# Nanobody variants against a DUF4286 family protein

Target, a DUF4286 family protein from Bacteroidota: MIIYNTTFSVPKKLQEAFIDFIRDEYIPLSIQNNLLVEPRLTRVFSMDENGDTSYALEFKVFTIEALEQWNSTTGKELRLLISSKFGQEIQGFATLLHTVEL

Starting nanobody, numbered sequentially along its chain: EVQLVESGGGLVKPGGSLRLSCAASGFTISFYANFWFRQAPGKEREFVSAIDAFGFTKYADSVKGRFTISRDNAKNSLYLQMNSLRAEDTAVYYCVTRNILEDDPPLYWGQGTLVTVSS

In silico complex, binder last:
């Protein structure tokens, strides 16, 4: 099981708009084709050096191939939508995680 | 073998523009994080810009708004569009990449391309 995580750095003035966007647009579009599942949004307790708050948005995905397919279509469109709505005020980066069995 | 070859450097006047290219071979650029670093004479290498495997970008504060990183997966290439160039942008620019699917992946560095911003 692979976890696709995107971490966003969000200015305080944009937090409400960002959460609304994630709930109403980003997540629904992300899971529409059933390649990514089980969305989870979390907030980091600390702020960064600019006073921005970090949010982590996780999805589960079964295979690298499914993630590549999702990223080349839906992922590309979502990055354009973020840029259109927030410009460069909200920056993100992605990380991949493997589930470790305990 | 992973190889990165930068091109597009040269002499340009202040306020001018250049586009750097980085051709990748020996691997497909998918699921690689890609970077531009630069080193001015007598200084340490410094971060300029990154585009991660998923297309998210970052910029150093000194270049934000002036430089744009992009990637063309079909051409297996990374680009840096540099606008509003200043004398302090004079440096050797390096293309750097790292596979994000491997544990503790090495950084791969290109040979560098010289950019000189001078009157």
């Amino acid at each position: 099981m692979i976890i696709y995580n995107t971490t966003f750095s969000v200015p305080k003035k944009l937090q409400e708009a960002f959460i609304d966007f994630i709930r109403d647009e980003y997540i629904p579009l992300s899971i529409q084709n059933n390649l990514l599942v089980e969305p989870r949004l979390t907030r980091v307790f600390s702020m960064d050096e600019n006073g921005d708050t970090s949010y982590a948005l996780e999805f589960k995905v079964f295979t690298i191939e499914a993630l590549e397919q999702w990223n080349s279509t839906t992922g590309k469109e979502l990055r354009l939508l973020i840029s259109s709505k927030f410009g460069q005020e909200i920056q993100g980066f992605a990380t991949l995680l493997h589930t470790v069995e305990l | 073998e992973v190889q990165l070859v930068e091109s597009g450097g040269g002499l340009v006047k202040p306020g001018g523009s250049l586009r750097l290219s980085c051709a990748a071979s020996g691997f497909t650029i998918s699921f690689y994080a890609n970077f531009w670093f630069r080193q001015a004479p007598g200084k340490e290498r410094e971060f300029v810009s990154a585009i991660d495997a998923f297309g998210f970008t970052k910029y150093a504060d000194s270049v934000k708004g002036r430089f744009t990183i992009s990637r063309d997966n079909a051409k297996n290439s990374l680009y840096l569009q540099m606008n509003s160039l200043r004398a302090e942008d004079t440096a050797v620019y390096y293309c750097v990449t790292r596979n994000i699917l491997e544990d503790d992946p090495p950084l791969y560095w290109g040979q560098g391309t010289l950019v000189t911003v001078s009157s």

All structures and binding changes here are computed predictions, not experimental observations.

## CDR2 and CDR1 against the strands and helices

Round 1. What is F54W likely to do to binding?

Result: Likely diminish it. In CDR2, binder Phe54 nestles against target Tyr4, Leu67, Asn71, Ala94 and Leu96, and its backbone hydrogen-bonds to Arg79. The tryptophan variant cannot be placed reliably, perhaps because the double ring is too large for this site. The starting design remains the incumbent, the best so far.

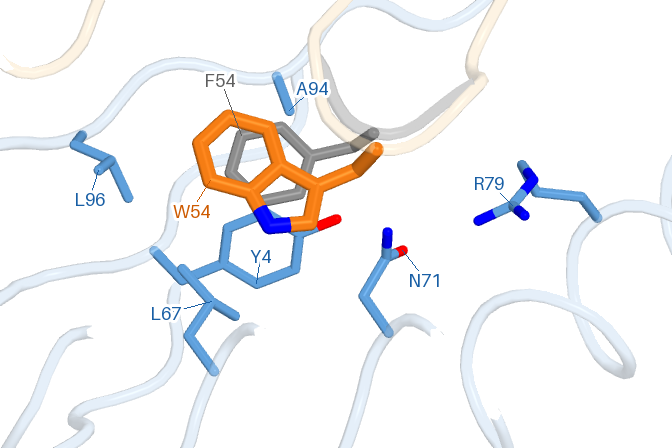
F54W beside target Tyr4, Leu67, Asn71, Arg79, Ala94 and Leu96, with the old side chain gray, the new one orange and target residues blue. These views use one predicted model apiece and draw its polar contacts as dashes; the text goes by what most predictions agree on, which may be fewer bonds.

Round 2. What is the call on K58T: keep, cut or indifferent?

Result: Indifferent; predicted binding is flat. Binder Lys58, in CDR2, only grazes target Gln91, whereas threonine hydrogen-bonds to the backbone of target Gly92. Binder Phe67 also gains a backbone hydrogen bond to target Gln88. The added bonds bring no clear benefit, so Lys58 stays.

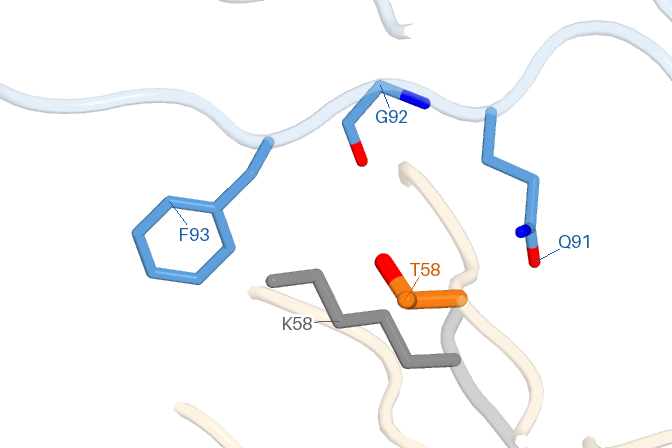
K58T with target Gln91, Gly92 and Phe93.

Round 3. How does F31N affect the thermodynamic favourability of binding?

Result: It is predicted to be essentially unaffected. Binder Phe31, in CDR1, rests on the target's helical residues Ile64 and Glu68. Asparagine finds no lasting partner, while binder Phe35 picks up target Phe93. The ring at position 31 seems dispensable, but the incumbent stands.

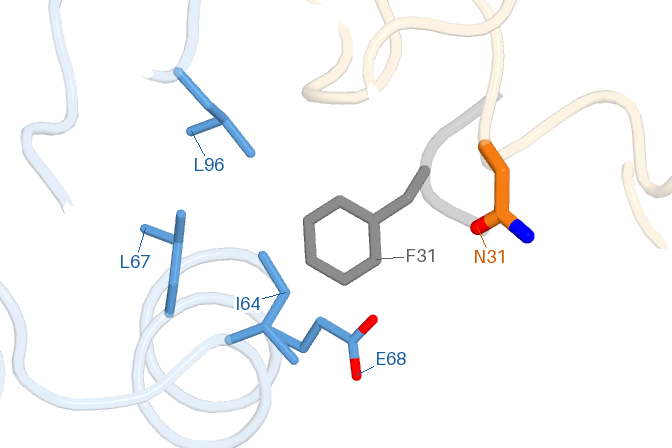
F31N with target Ile64, Leu67, Glu68 and Leu96.

Round 4. Does F56W make this binder stickier to the target?

Result: Yes, it is predicted to be stickier. Binder Phe56, in CDR2, lies against target Thr6, Phe8, Arg79, Gly92, Phe93 and Ala94. Tryptophan gives up Ala94 but keeps the rest, reaches the helical residues Tyr26 and Ile82, and hydrogen-bonds to Tyr4. Binder Phe54 adds a backbone hydrogen bond to target Asn71. The larger ring probably fills this hollow better, and its NH offers a donor that phenylalanine lacks. F56W is carried forward.

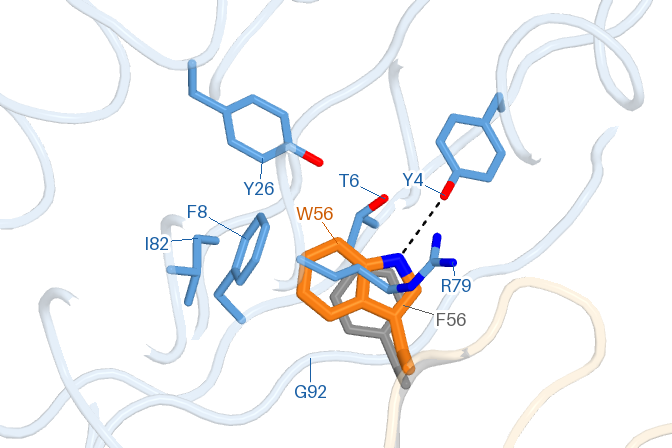
F56W among target Tyr4, Thr6, Phe8, Tyr26, Arg79, Ile82 and Gly92.

Round 5. If F31R is made, does binding suffer?

Result: No, binding is expected to improve. Where binder Phe31 leans on target Ile64 and Glu68, arginine merely brushes Glu68, and binder Ala50 now meets target Phe93. A positive charge may suit this acidic stretch of helix, though such sparse contacts do not establish the reason. F31R joins the incumbent.

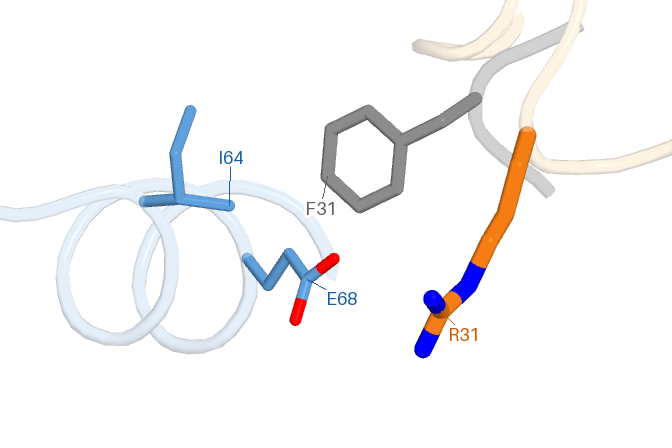
F31R with target Ile64 and Glu68.

Round 6. What is F54E likely to do to binding?

Result: Likely diminish it. Glutamate retains the backbone hydrogen bonds of binder Phe54 and still touches target Tyr4, Asn71 and Ala94, but loses Leu67 and Leu96. Elsewhere, binder Phe67 and Thr68 gain hydrogen bonds to target Gln88, and binder Ala50 leaves target Phe93. A carboxylate is probably a poor replacement for a ring beside leucines. Phe54 stays.

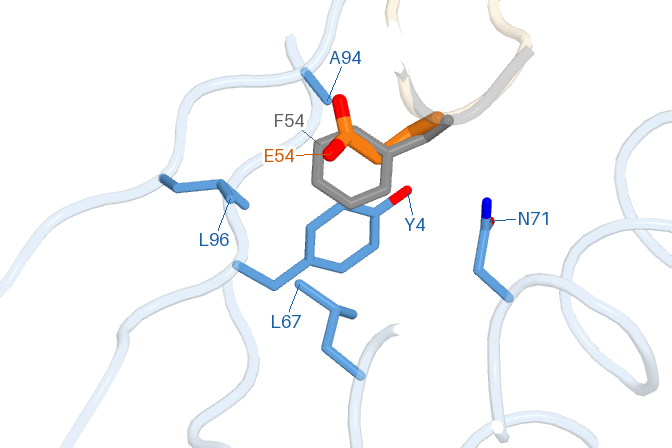
F54E with target Tyr4, Leu67, Asn71, Ala94 and Leu96.

Round 7. Keep, cut or indifferent: which is it for F54V?

Result: Cut; predicted binding worsens. Valine preserves the backbone hydrogen bonds and the packing against target Tyr4 and Asn71, but falls short of Leu67, Ala94 and Leu96. Being hydrophobic is apparently not enough without the ring's reach. The incumbent is unchanged.

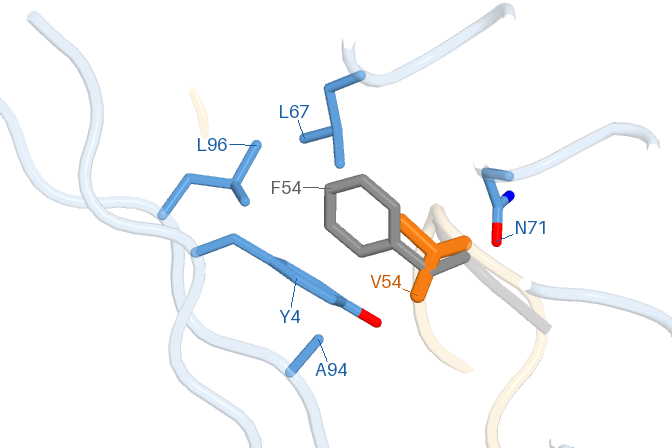
F54V with target Tyr4, Leu67, Asn71, Ala94 and Leu96.

## Around target Phe93, Ala94 and Glu68

Round 8. How is the favourability of binding affected by A33D?

Result: It goes up in the prediction. Binder Ala33, in CDR1, hardly reaches target Phe93, whereas aspartate sits against that strand residue, and binder Ala50 loses its own contact there. The extra length may help, but the contacts do not explain why an acid should suit this spot. A33D is carried forward.

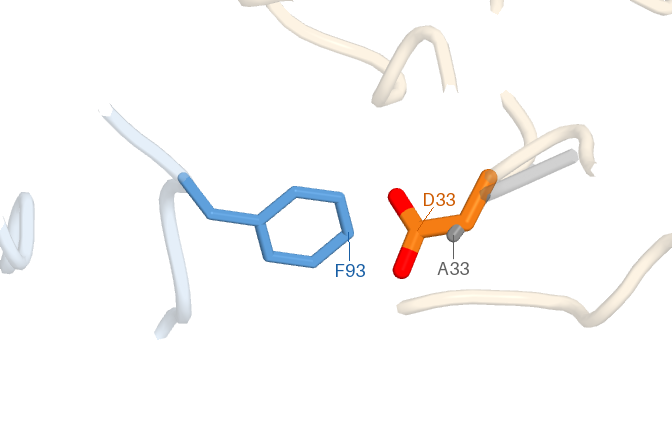
A33D beside target Phe93.

Round 9. Does D52Y make the binder stickier?

Result: No, it is predicted to be far less sticky. Binder Asp52, in CDR2, touches target Phe93 and hydrogen-bonds to the backbone of Ala94. With tyrosine, no dependable bound arrangement emerges. The bulky ring plausibly both forfeits that bond and crowds the strand. Asp52 stays.

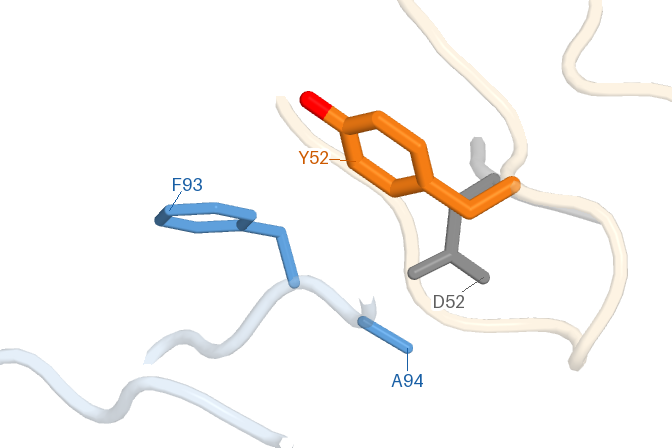
D52Y with target Phe93 and Ala94.

Round 10. Would binding suffer with S30K?

Result: No, modelled binding improves. Binder Ser30, in CDR1, has no consistent contact, while lysine forms a salt bridge with target Glu68. Neighbouring binder Arg31 now also engages, lying against target Ile64 and forming salt bridges with Glu65 and Glu68. The paired positive charges appear to complement the acidic helix, so the gain may involve both side chains. S30K enters the incumbent.

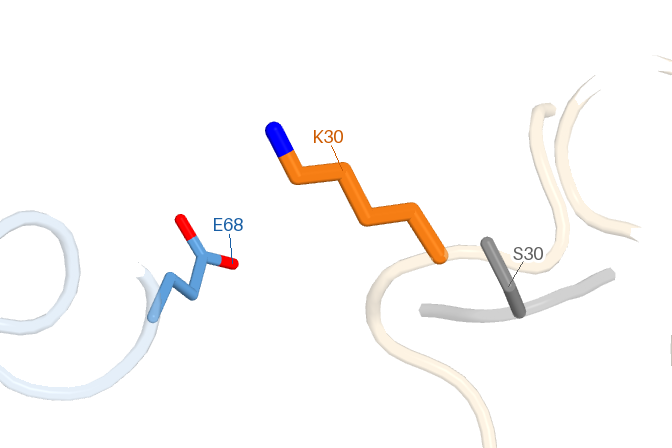
S30K beside target Glu68.

Round 11. What is the likely effect of D52L on binding?

Result: A large predicted loss. Leucine is close to aspartate in shape, but its side chain cannot make the hydrogen bond that links binder Asp52 to the backbone of target Ala94. The variant's position on the target is uncertain. This suggests that polarity matters here, beyond size alone. The incumbent stands.

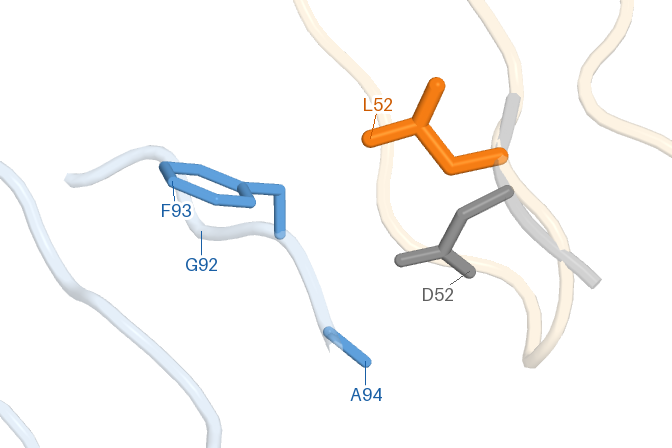
D52L with target Gly92, Phe93 and Ala94.

## CDR3 and CDR2 along the strands

Round 12. Is L101V one to keep, one to cut, or indifferent?

Result: Indifferent; computed binding is about level. Binder Leu101, in CDR3, skims target Leu96, and valine makes similarly faint contact with Ile64 and Leu96. Neither side chain seems to contribute much, and Leu101 stays.

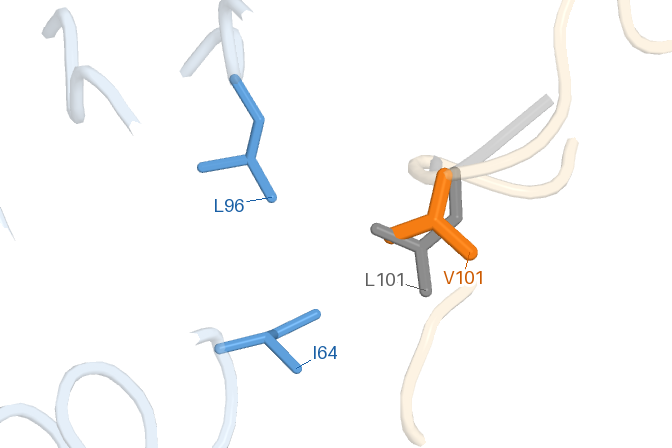
L101V with target Ile64 and Leu96.

Round 13. What happens to the favourability of binding with R98I?

Result: It is predicted to go down. Binder Arg98, in CDR3, has only a glancing contact with target Phe93, and isoleucine has none that persists. Binder Lys30 loses its salt bridge to target Glu68, and binder Arg31 loses target Ile64 and Glu65. New contacts, from binder Ala50 to target Phe93 and binder Asp61 to target Asn50, do not compensate. Arg98 may act indirectly by helping to position CDR1, and it is retained.

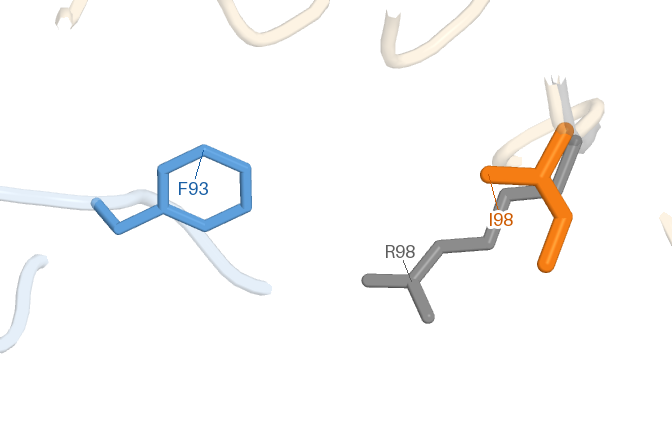
R98I beside target Phe93.

Round 14. Is the binder stickier with K58F?

Result: No, about equally sticky by prediction. In the incumbent, binder Lys58 lies against target Phe93. Phenylalanine instead meets target Ser9 and Gln91, while the salt bridge from binder Lys30 to target Glu68 disappears. Gains and losses may cancel, and the substitution is not adopted.

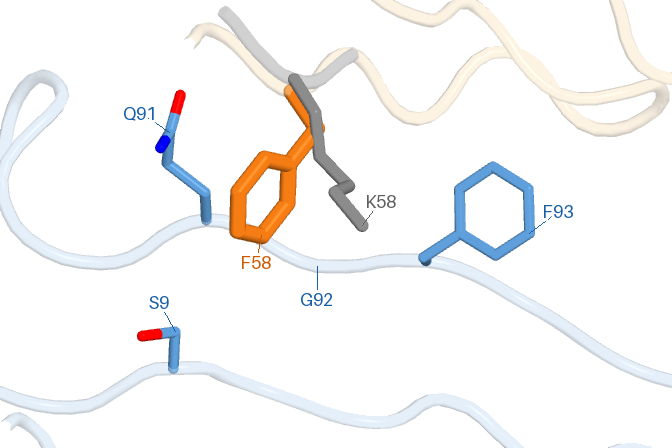
K58F with target Ser9, Gln91, Gly92 and Phe93.

Round 15. If D52V is made, does binding suffer?

Result: Yes, predicted binding suffers badly. The complex cannot be modelled with confidence. Valine is compact, so excess bulk is a less likely cause than losing the hydrogen bond from binder Asp52 to the backbone of target Ala94. That reading also fits tyrosine and leucine. Asp52 remains.

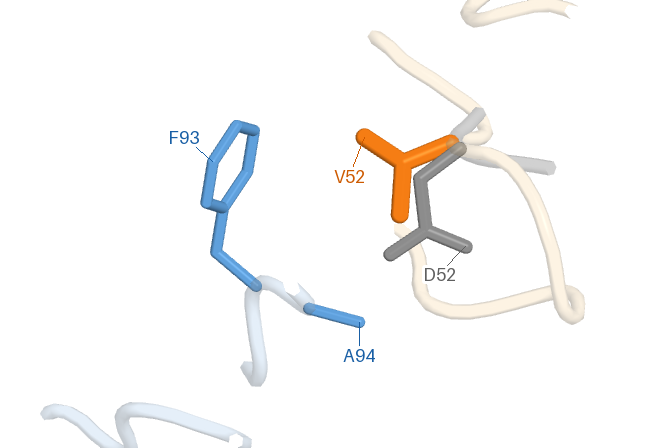
D52V with target Phe93 and Ala94.

Round 16. What is F54V likely to do now that the binder carries Lys30 and Asp33?

Result: It is expected to diminish binding sharply. Valine again keeps the backbone hydrogen bonds but loses target Leu67, Ala94 and Leu96, while binder Leu101 gains contact with target Ile64. The penalty exceeds that in round 7, a difference the contacts leave unexplained. Phe54 stays.

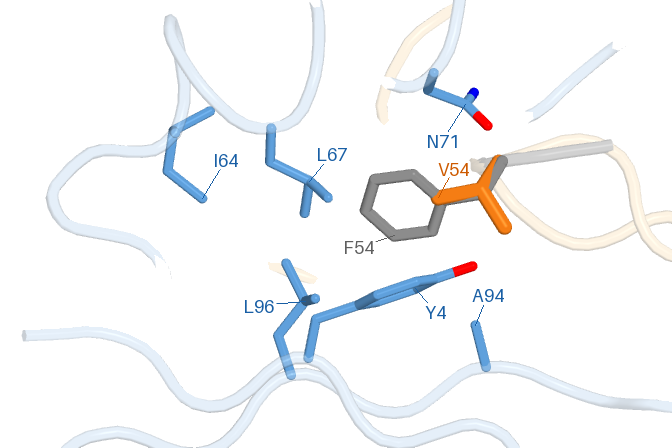
F54V with target Tyr4, Ile64, Leu67, Asn71, Ala94 and Leu96.

## The whole interface

The best design overall combines S30K, F31R, A33D and F56W. It is predicted to bind far better than the start, through a confidently modelled interface.

Final nanobody: EVQLVESGGGLVKPGGSLRLSCAASGFTIKRYDNFWFRQAPGKEREFVSAIDAFGWTKYADSVKGRFTISRDNAKNSLYLQMNSLRAEDTAVYYCVTRNILEDDPPLYWGQGTLVTVSS

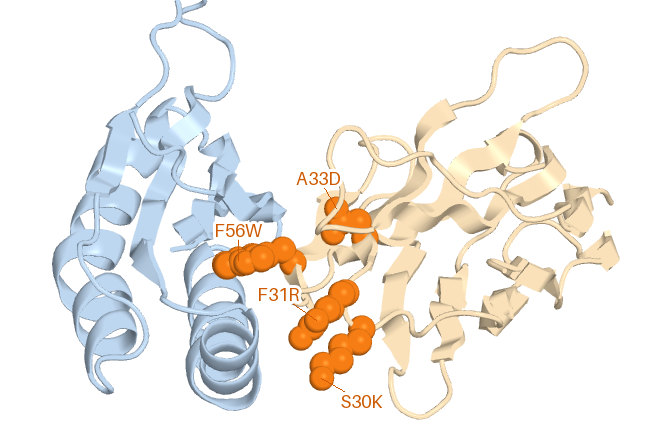
The final complex, with the target pale blue, the binder pale orange and side chains that differ from the start as orange spheres.

The predictions favour an interface anchored by CDR2. Binder position 56 benefits from tryptophan, which spans strand and helix residues and hydrogen-bonds to target Tyr4. Position 54 prefers phenylalanine, which reaches target Leu67 and Leu96. Position 52 prefers aspartate, a short hydrogen-bond acceptor for the backbone of target Ala94.

In CDR1, they favour long, positive side chains at binder positions 30 and 31, facing target Glu65 and Glu68, and aspartate over alanine at 33, beside target Phe93. In CDR3, binder Arg98 is worth preserving despite its slight direct contact. Binder Ile100 rests on target Leu96, but alternatives there are untested. Binder positions 58 and 101 tolerate the substitutions tried without a predicted gain.

The predictions argue against tyrosine or aliphatic residues at binder position 52, larger, smaller or acidic replacements for Phe54, and isoleucine in place of Arg98.